# Designing a minibinder against a DUF3126 family protein

How can a small helical binder cover a nonpolar patch that is ringed with charge? The target, a DUF3126 family protein from Alphaproteobacteria, presents leucine, valine and cysteine side chains on its strands and loops, among many acidic groups and a pair of arginines. Covering nonpolar surface is generally favorable, but shielding a charge from water is costly unless it finds a partner.

Target sequence: MAAPVFTAAEAKKVETFLRSKLNPKLAVRLRQRADECAEIYIDSELLGVVSKNVEEGEVSYSFEIVILDIDLEGI

Starting binder, 72 residues: SRRRIILLLKVLLALHQRNPEVRRAILEAVRAVREGDPDVGRRMDEVEKELKKAGAASYVLDVFDDVRRELQ

All structures and outcomes here are computed rather than measured, and come from a model's assessment of the predicted interface. Each variant edits the best binder so far, called the incumbent, and is compared with it.

1. What happens on changing leucine 13 to alanine and alanine 14 to valine? Predicted affinity is far lower. In the incumbent's first helix, Leu13 grazes target Val66 and Leu68, while Ala14 rests against target Glu64. The variant cannot be placed reliably on the target. Branched valine may crowd position 14, but neither edit is tested alone.

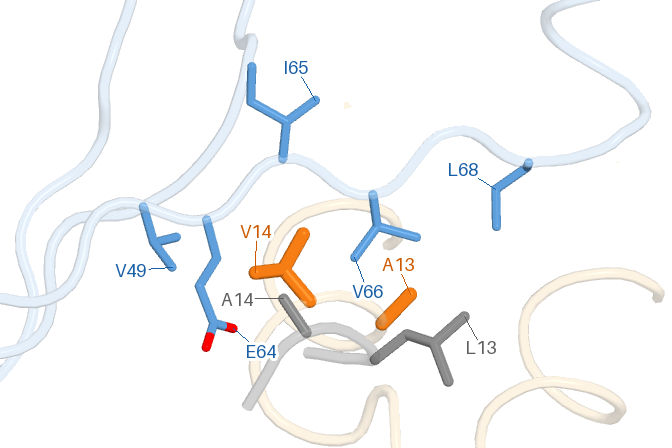
Alanine 14 to valine and leucine 13 to alanine, with old side chains gray, new ones orange, and target Val49, Glu64, Ile65, Val66 and Leu68 blue. Each close-up shows one of several predicted models, with close polar atoms joined by dashes; some don't hold up in repeat predictions, and the text doesn't count them.

2. What does leucine 7 to glutamine do? The modelled interaction gets stronger, and this variant becomes the incumbent. Leu7, in helix 1, lies against target Glu45 and Leu46. Glutamine keeps the Leu46 contact and hydrogen bonds to Glu45, so its amide probably suits this border between acidic and nonpolar surface better than a hydrocarbon does.

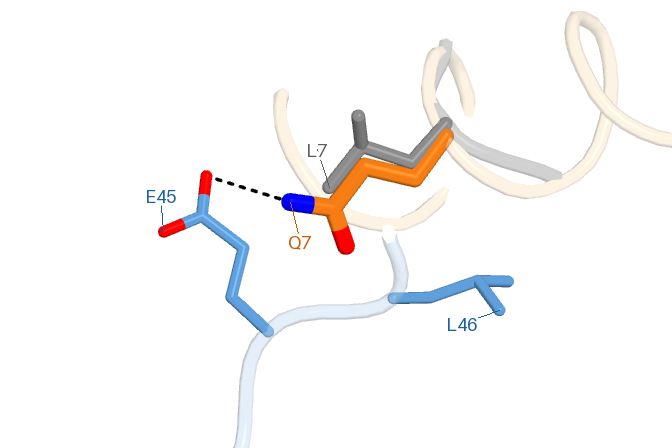
Leucine 7 to glutamine, beside target Glu45 and Leu46.

3. How does aspartate 66 to tryptophan fare? It brings a large predicted loss. Asp66, in helix 4, forms a salt bridge with target Arg31. Tryptophan only leans on that arginine, and binder Arg69 now puts a like charge nearby. Losing the charge pair seems to outweigh new packing elsewhere, against target Leu68 and Ile70.

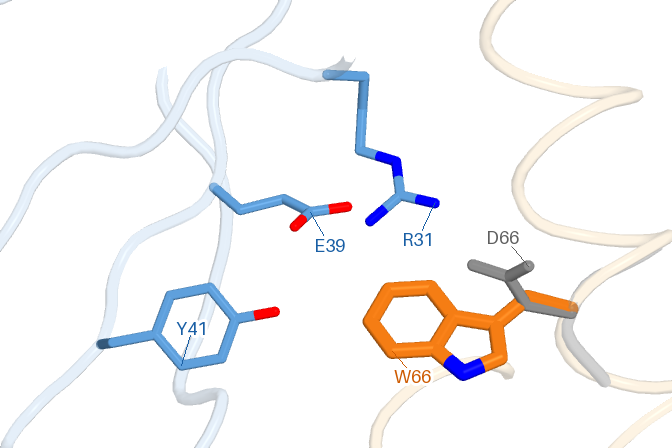
Aspartate 66 to tryptophan, with target Arg31, Glu39 and Tyr41.

4. What follows from tyrosine 59 to phenylalanine? Predicted affinity is about the same, so the incumbent stays. Tyr59, in helix 4, contacts target Arg31, Cys37 and Glu39, hydrogen bonding to the last. Phenylalanine gives up that bond but adds target Ala38, Val49 and a backbone hydrogen bond to Asp35. The ring appears to matter more than its hydroxyl.

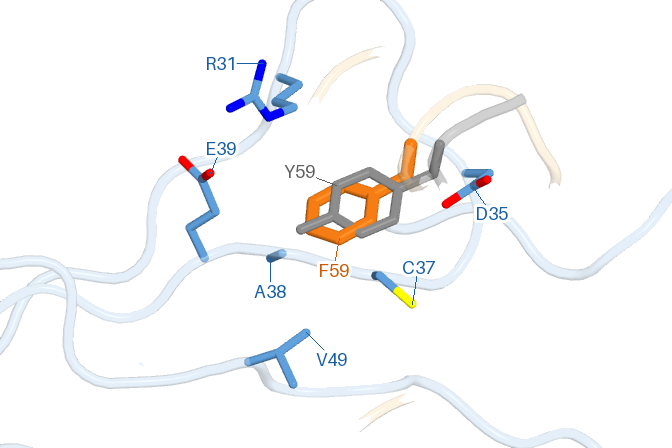
Tyrosine 59 to phenylalanine, among target Arg31, Asp35, Cys37, Ala38, Glu39 and Val49.

5. What comes of leucine 13 to lysine with alanine 57 to glutamate? The modelled interaction gets much weaker. Lys13 meets target Val66 as leucine does. Ala57, in a binder loop, skims target Glu36, whereas Glu57 has no lasting partner. The contacts do not explain so large a drop, though either new charge could be poorly placed.

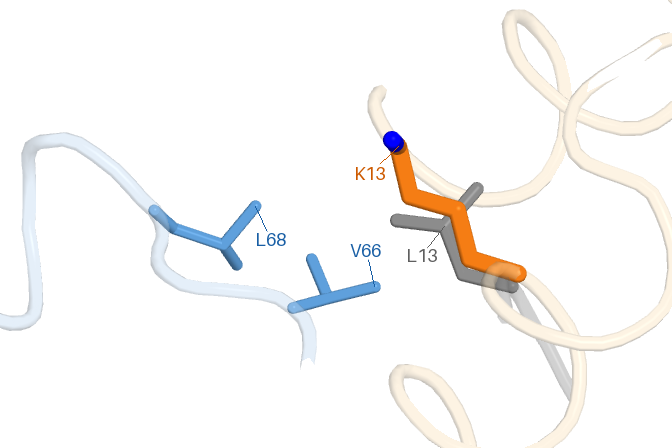
Leucine 13 to lysine, near target Val66 and Leu68.

6. What about arginine 3 to alanine with leucine 15 to isoleucine? The pair is expected to reduce affinity. In helix 1, Ala3 loses arginine's faint contact with target Glu45, while Ile15 keeps leucine's contacts with target Cys37 and Val49. Weaker charge attraction or a poorer fit of isoleucine could be responsible.

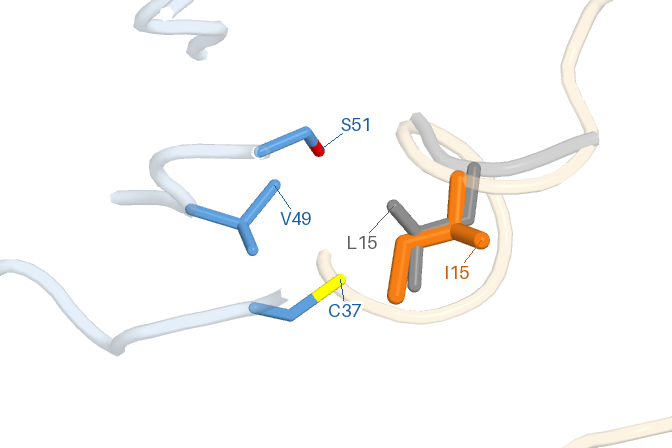
Leucine 15 to isoleucine, with target Cys37, Val49 and Ser51.

7. What is the effect of aspartate 66 to asparagine? Predicted affinity is much lower. The salt bridge to target Arg31 fades to a glancing touch, and binder Leu15 leaves target Cys37. Asparagine is nearly the size of aspartate but neutral, so this result and the tryptophan variant both point to the negative charge as the useful feature.

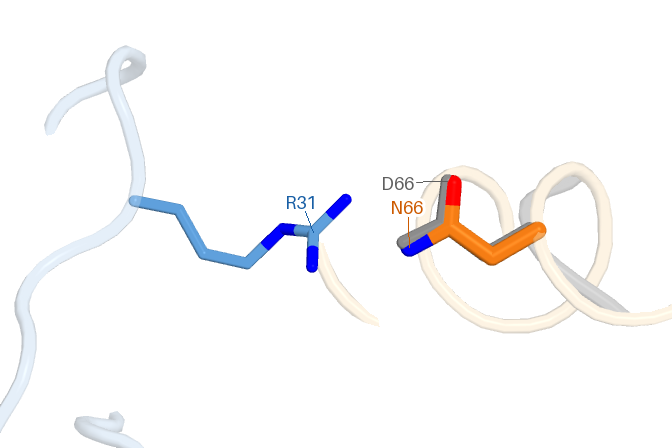
Aspartate 66 to asparagine, beside target Arg31.

8. How do leucine 15 to phenylalanine and tyrosine 59 to leucine fare together? They give a large predicted loss. Phe15 retains target Cys37 and Val49, but Leu59 abandons the tyrosine's partners, target Arg31, Cys37 and Glu39, for Ala34 and Glu36. That shift makes the missing ring a plausible cause, although bulk at position 15 may contribute.

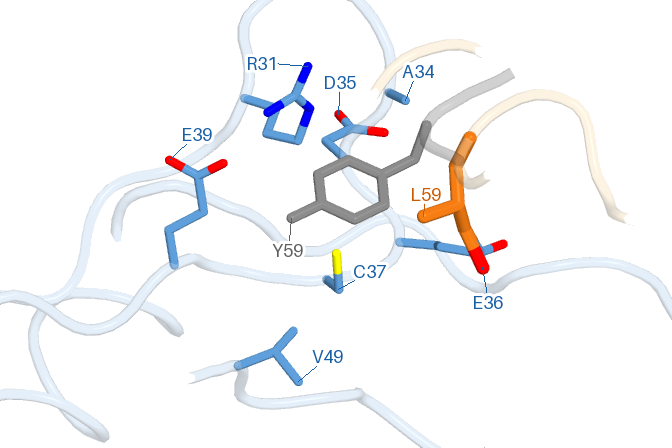
Tyrosine 59 to leucine, with target Arg31, Ala34, Glu36, Cys37 and Glu39.

9. What does alanine 14 to arginine do? The modelled interaction becomes far weaker. Arginine adds a salt bridge to alanine's contact with target Glu64, yet binder Leu13, Leu15 and Asp62 lose their respective contacts with target Val66, Val49 and Arg33. A long side chain here probably unsettles the surrounding fit, at a cost the new charge pair cannot repay.

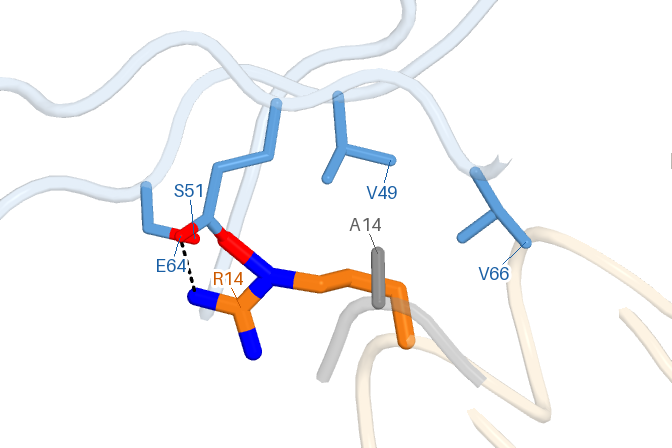
Alanine 14 to arginine, among target Val49, Ser51, Glu64 and Val66.

10. What happens with leucine 15 to histidine? Predicted affinity is lower. Leucine spans target Cys37 and Val49, whereas histidine reaches only Cys37, and binder Leu13 slips off target Val66. The rigid, polar ring seems a poorer match for this patch.

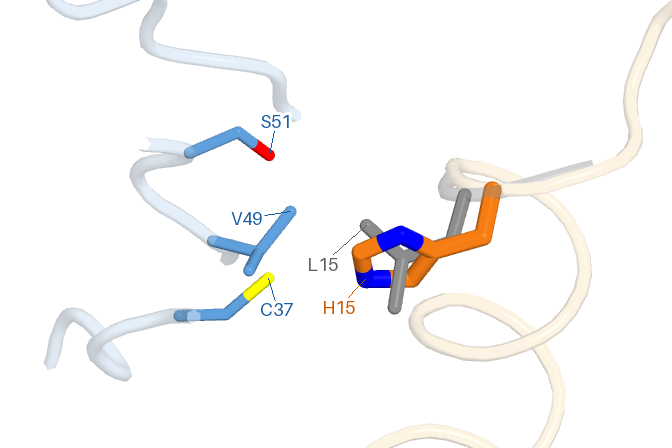
Leucine 15 to histidine, near target Cys37, Val49 and Ser51.

11. What results from glutamine 7 to glutamate plus valine 63 to lysine? The predicted loss is large, and no dependable bound arrangement emerges. In the incumbent, Gln7 hydrogen bonds to target Glu45, and Val63 of helix 4 brushes target Arg31 and Glu39. Glu7 might repel Glu45, or Lys63 might repel Arg31, but both ideas remain conjecture.

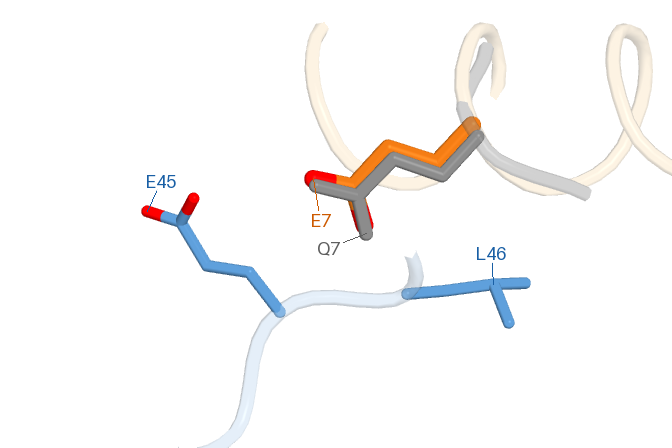
Glutamine 7 to glutamate, beside target Glu45 and Leu46.

12. How about glutamine 7 to histidine with arginine 34 to leucine? The modelled interaction weakens. His7 preserves glutamine's contacts with target Glu45 and Leu46 and adds a hydrogen bond to the Leu46 backbone. In helix 2, Leu34 still touches target Ile70 but loses arginine's salt bridge to target Glu73. That missing bridge is a likely cause, though it is not isolated.

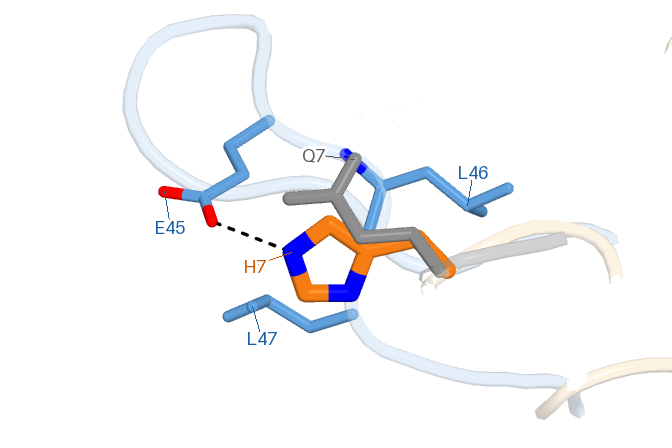
Glutamine 7 to histidine, with target Glu45, Leu46 and Leu47.

13. What do alanine 14 to asparagine and arginine 34 to phenylalanine do? Together they are expected to reduce affinity. Asn14 shifts from target Glu64 to Val49 and Val66, and the same binder contacts vanish as with Arg14. Phe34 keeps target Ile70 but cannot form a salt bridge with Glu73. Both crowding and lost charge may count.

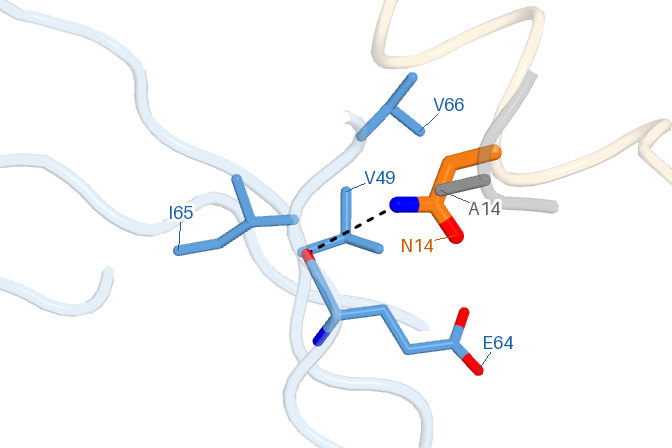
Alanine 14 to asparagine, among target Val49, Glu64, Ile65 and Val66.

14. What follows from aspartate 62 to alanine? Predicted affinity is essentially unchanged, and the incumbent stays. Asp62, in helix 4, forms a salt bridge with target Arg33, while alanine merely grazes target Arg31. This bridge appears dispensable, unlike the one made by binder Asp66 a helical turn away.

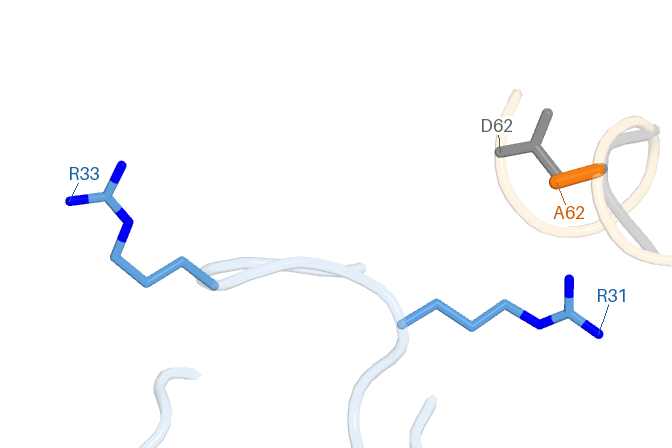
Aspartate 62 to alanine, near target Arg31 and Arg33.

15. What comes of leucine 15 to lysine with serine 58 to histidine? The result is a predicted gain, and both edits enter the incumbent. Lys15 keeps target Cys37 and trades Val49 for a hydrogen bond to Ser51, while binder Tyr59 picks up Val49. In helix 4, Ser58 scarcely reaches target Arg33, but His58 lies against it and hydrogen bonds to it. Either new polar contact could supply the benefit.

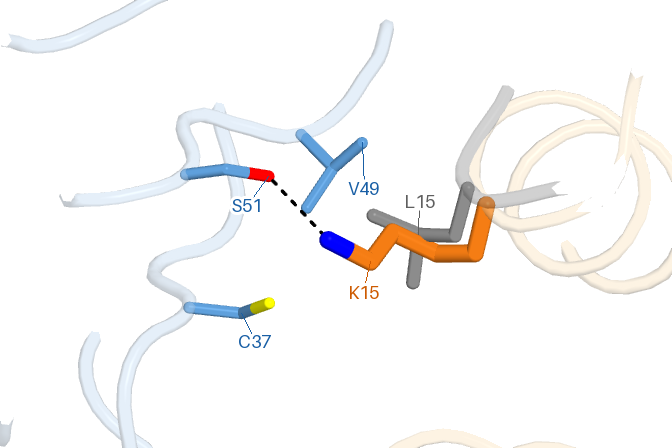
Leucine 15 to lysine, with target Cys37, Val49 and Ser51.

16. What does tyrosine 59 to phenylalanine do in this new setting? The modelled interaction holds steady, and tyrosine is retained. Both rings contact target Arg31, Asp35, Cys37, Glu39 and Val49. The hydrogen bond to Glu39 again gives way to a backbone bond to Asp35, suggesting that the hydroxyl is optional.

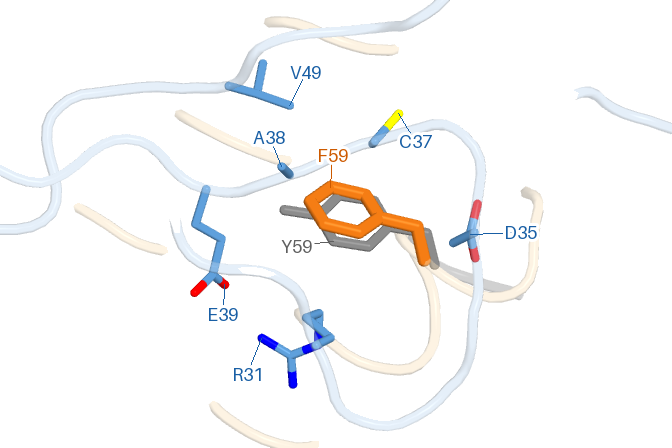
Tyrosine 59 to phenylalanine, with target Arg31, Asp35, Cys37, Ala38, Glu39 and Val49.

17. What if leucine 8 to arginine accompanies tyrosine 59 to phenylalanine? Predicted affinity stays about level, and neither edit is kept. Arg8, in helix 1, preserves leucine's contact with target Leu46 and hydrogen bonds to target Tyr41. Phe59 sits much as in the previous variant, also touching target Ala38. The added contacts bring no evident advantage.

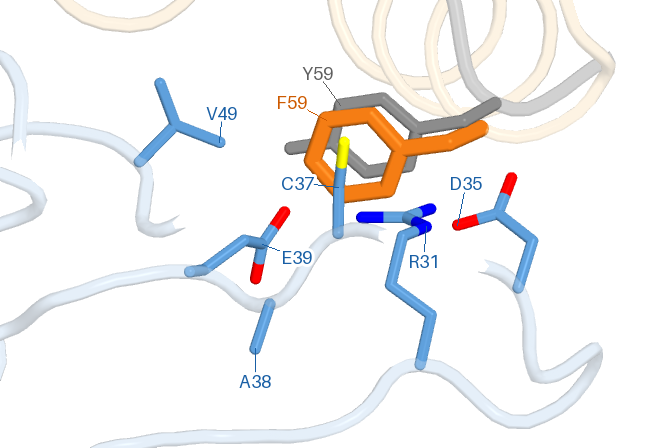
Tyrosine 59 to phenylalanine, beside target Arg31, Asp35, Cys37, Ala38, Glu39 and Val49.

18. How does leucine 8 to arginine fare alone? It is expected to reduce affinity. Where leucine sits against target Leu46, arginine now only skims Leu46 and Tyr41. Its better seating alongside binder Phe59 suggests that arginine is tolerated only when it holds those contacts, though why position 59 should influence this is unclear.

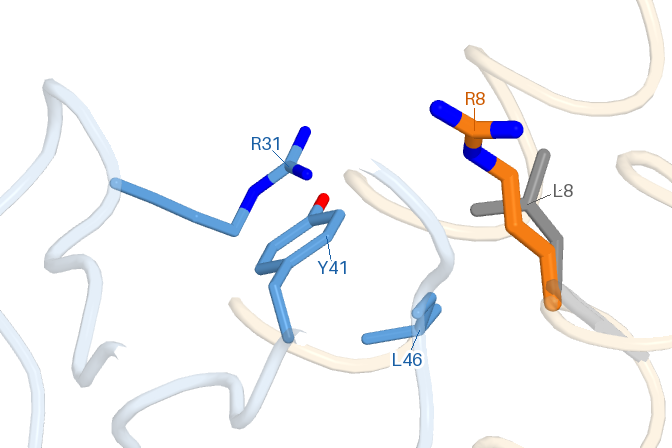
Leucine 8 to arginine, with target Arg31, Tyr41 and Leu46.

19. What is the effect of glutamine 17 to lysine? There is no clear predicted change, so glutamine stays. This binder loop residue exchanges a hydrogen bond with target Glu64 for a salt bridge, while binder Leu13 loses target Val66. Either polar partner seems acceptable to Glu64.

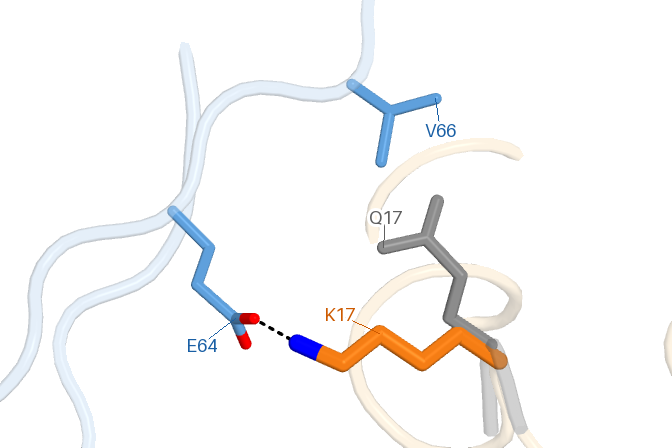
Glutamine 17 to lysine, near target Glu64 and Val66.

The best design overall is variant 15, which carries leucine 7 to glutamine, leucine 15 to lysine and serine 58 to histidine. Its predicted affinity is higher than that of the starting binder, and its interface is modelled with confidence.

Final sequence: SRRRIIQLLKVLLAKHQRNPEVRRAILEAVRAVREGDPDVGRRMDEVEKELKKAGAAHYVLDVFDDVRRELQ

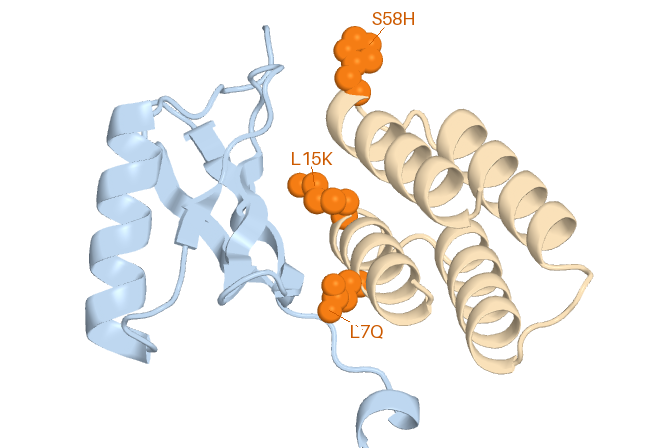
The whole final complex, with the target pale blue, the binder pale orange and side chains that differ from the start as orange spheres.

What does this target want from a binder? In helix 4, the predictions favor a negative charge at position 66, facing target Arg31, and an aromatic ring at 59, either tyrosine or phenylalanine. In helix 1, they favor glutamine at 7 beside target Glu45, leucine at 8 against target Leu46, and a small residue at 14. Binder Lys15 and His58 are favored as a pair, hydrogen bonding to target Ser51 and Arg33. Binder Leu13 and Arg34 look worth keeping, although they are edited only in combinations. Binder Lys10, which pairs with target Asp71, and binder Val11, which rests on target Leu46, also line the interface but remain untested.

The predictions disfavor neutralizing binder position 66, enlarging 14, placing histidine at 15 or introducing arginine alone at 8, while they tolerate alanine at 62 and lysine at 17. They favor polar partners that leave the neighboring packing largely intact, and an added salt bridge is not by itself expected to enhance affinity.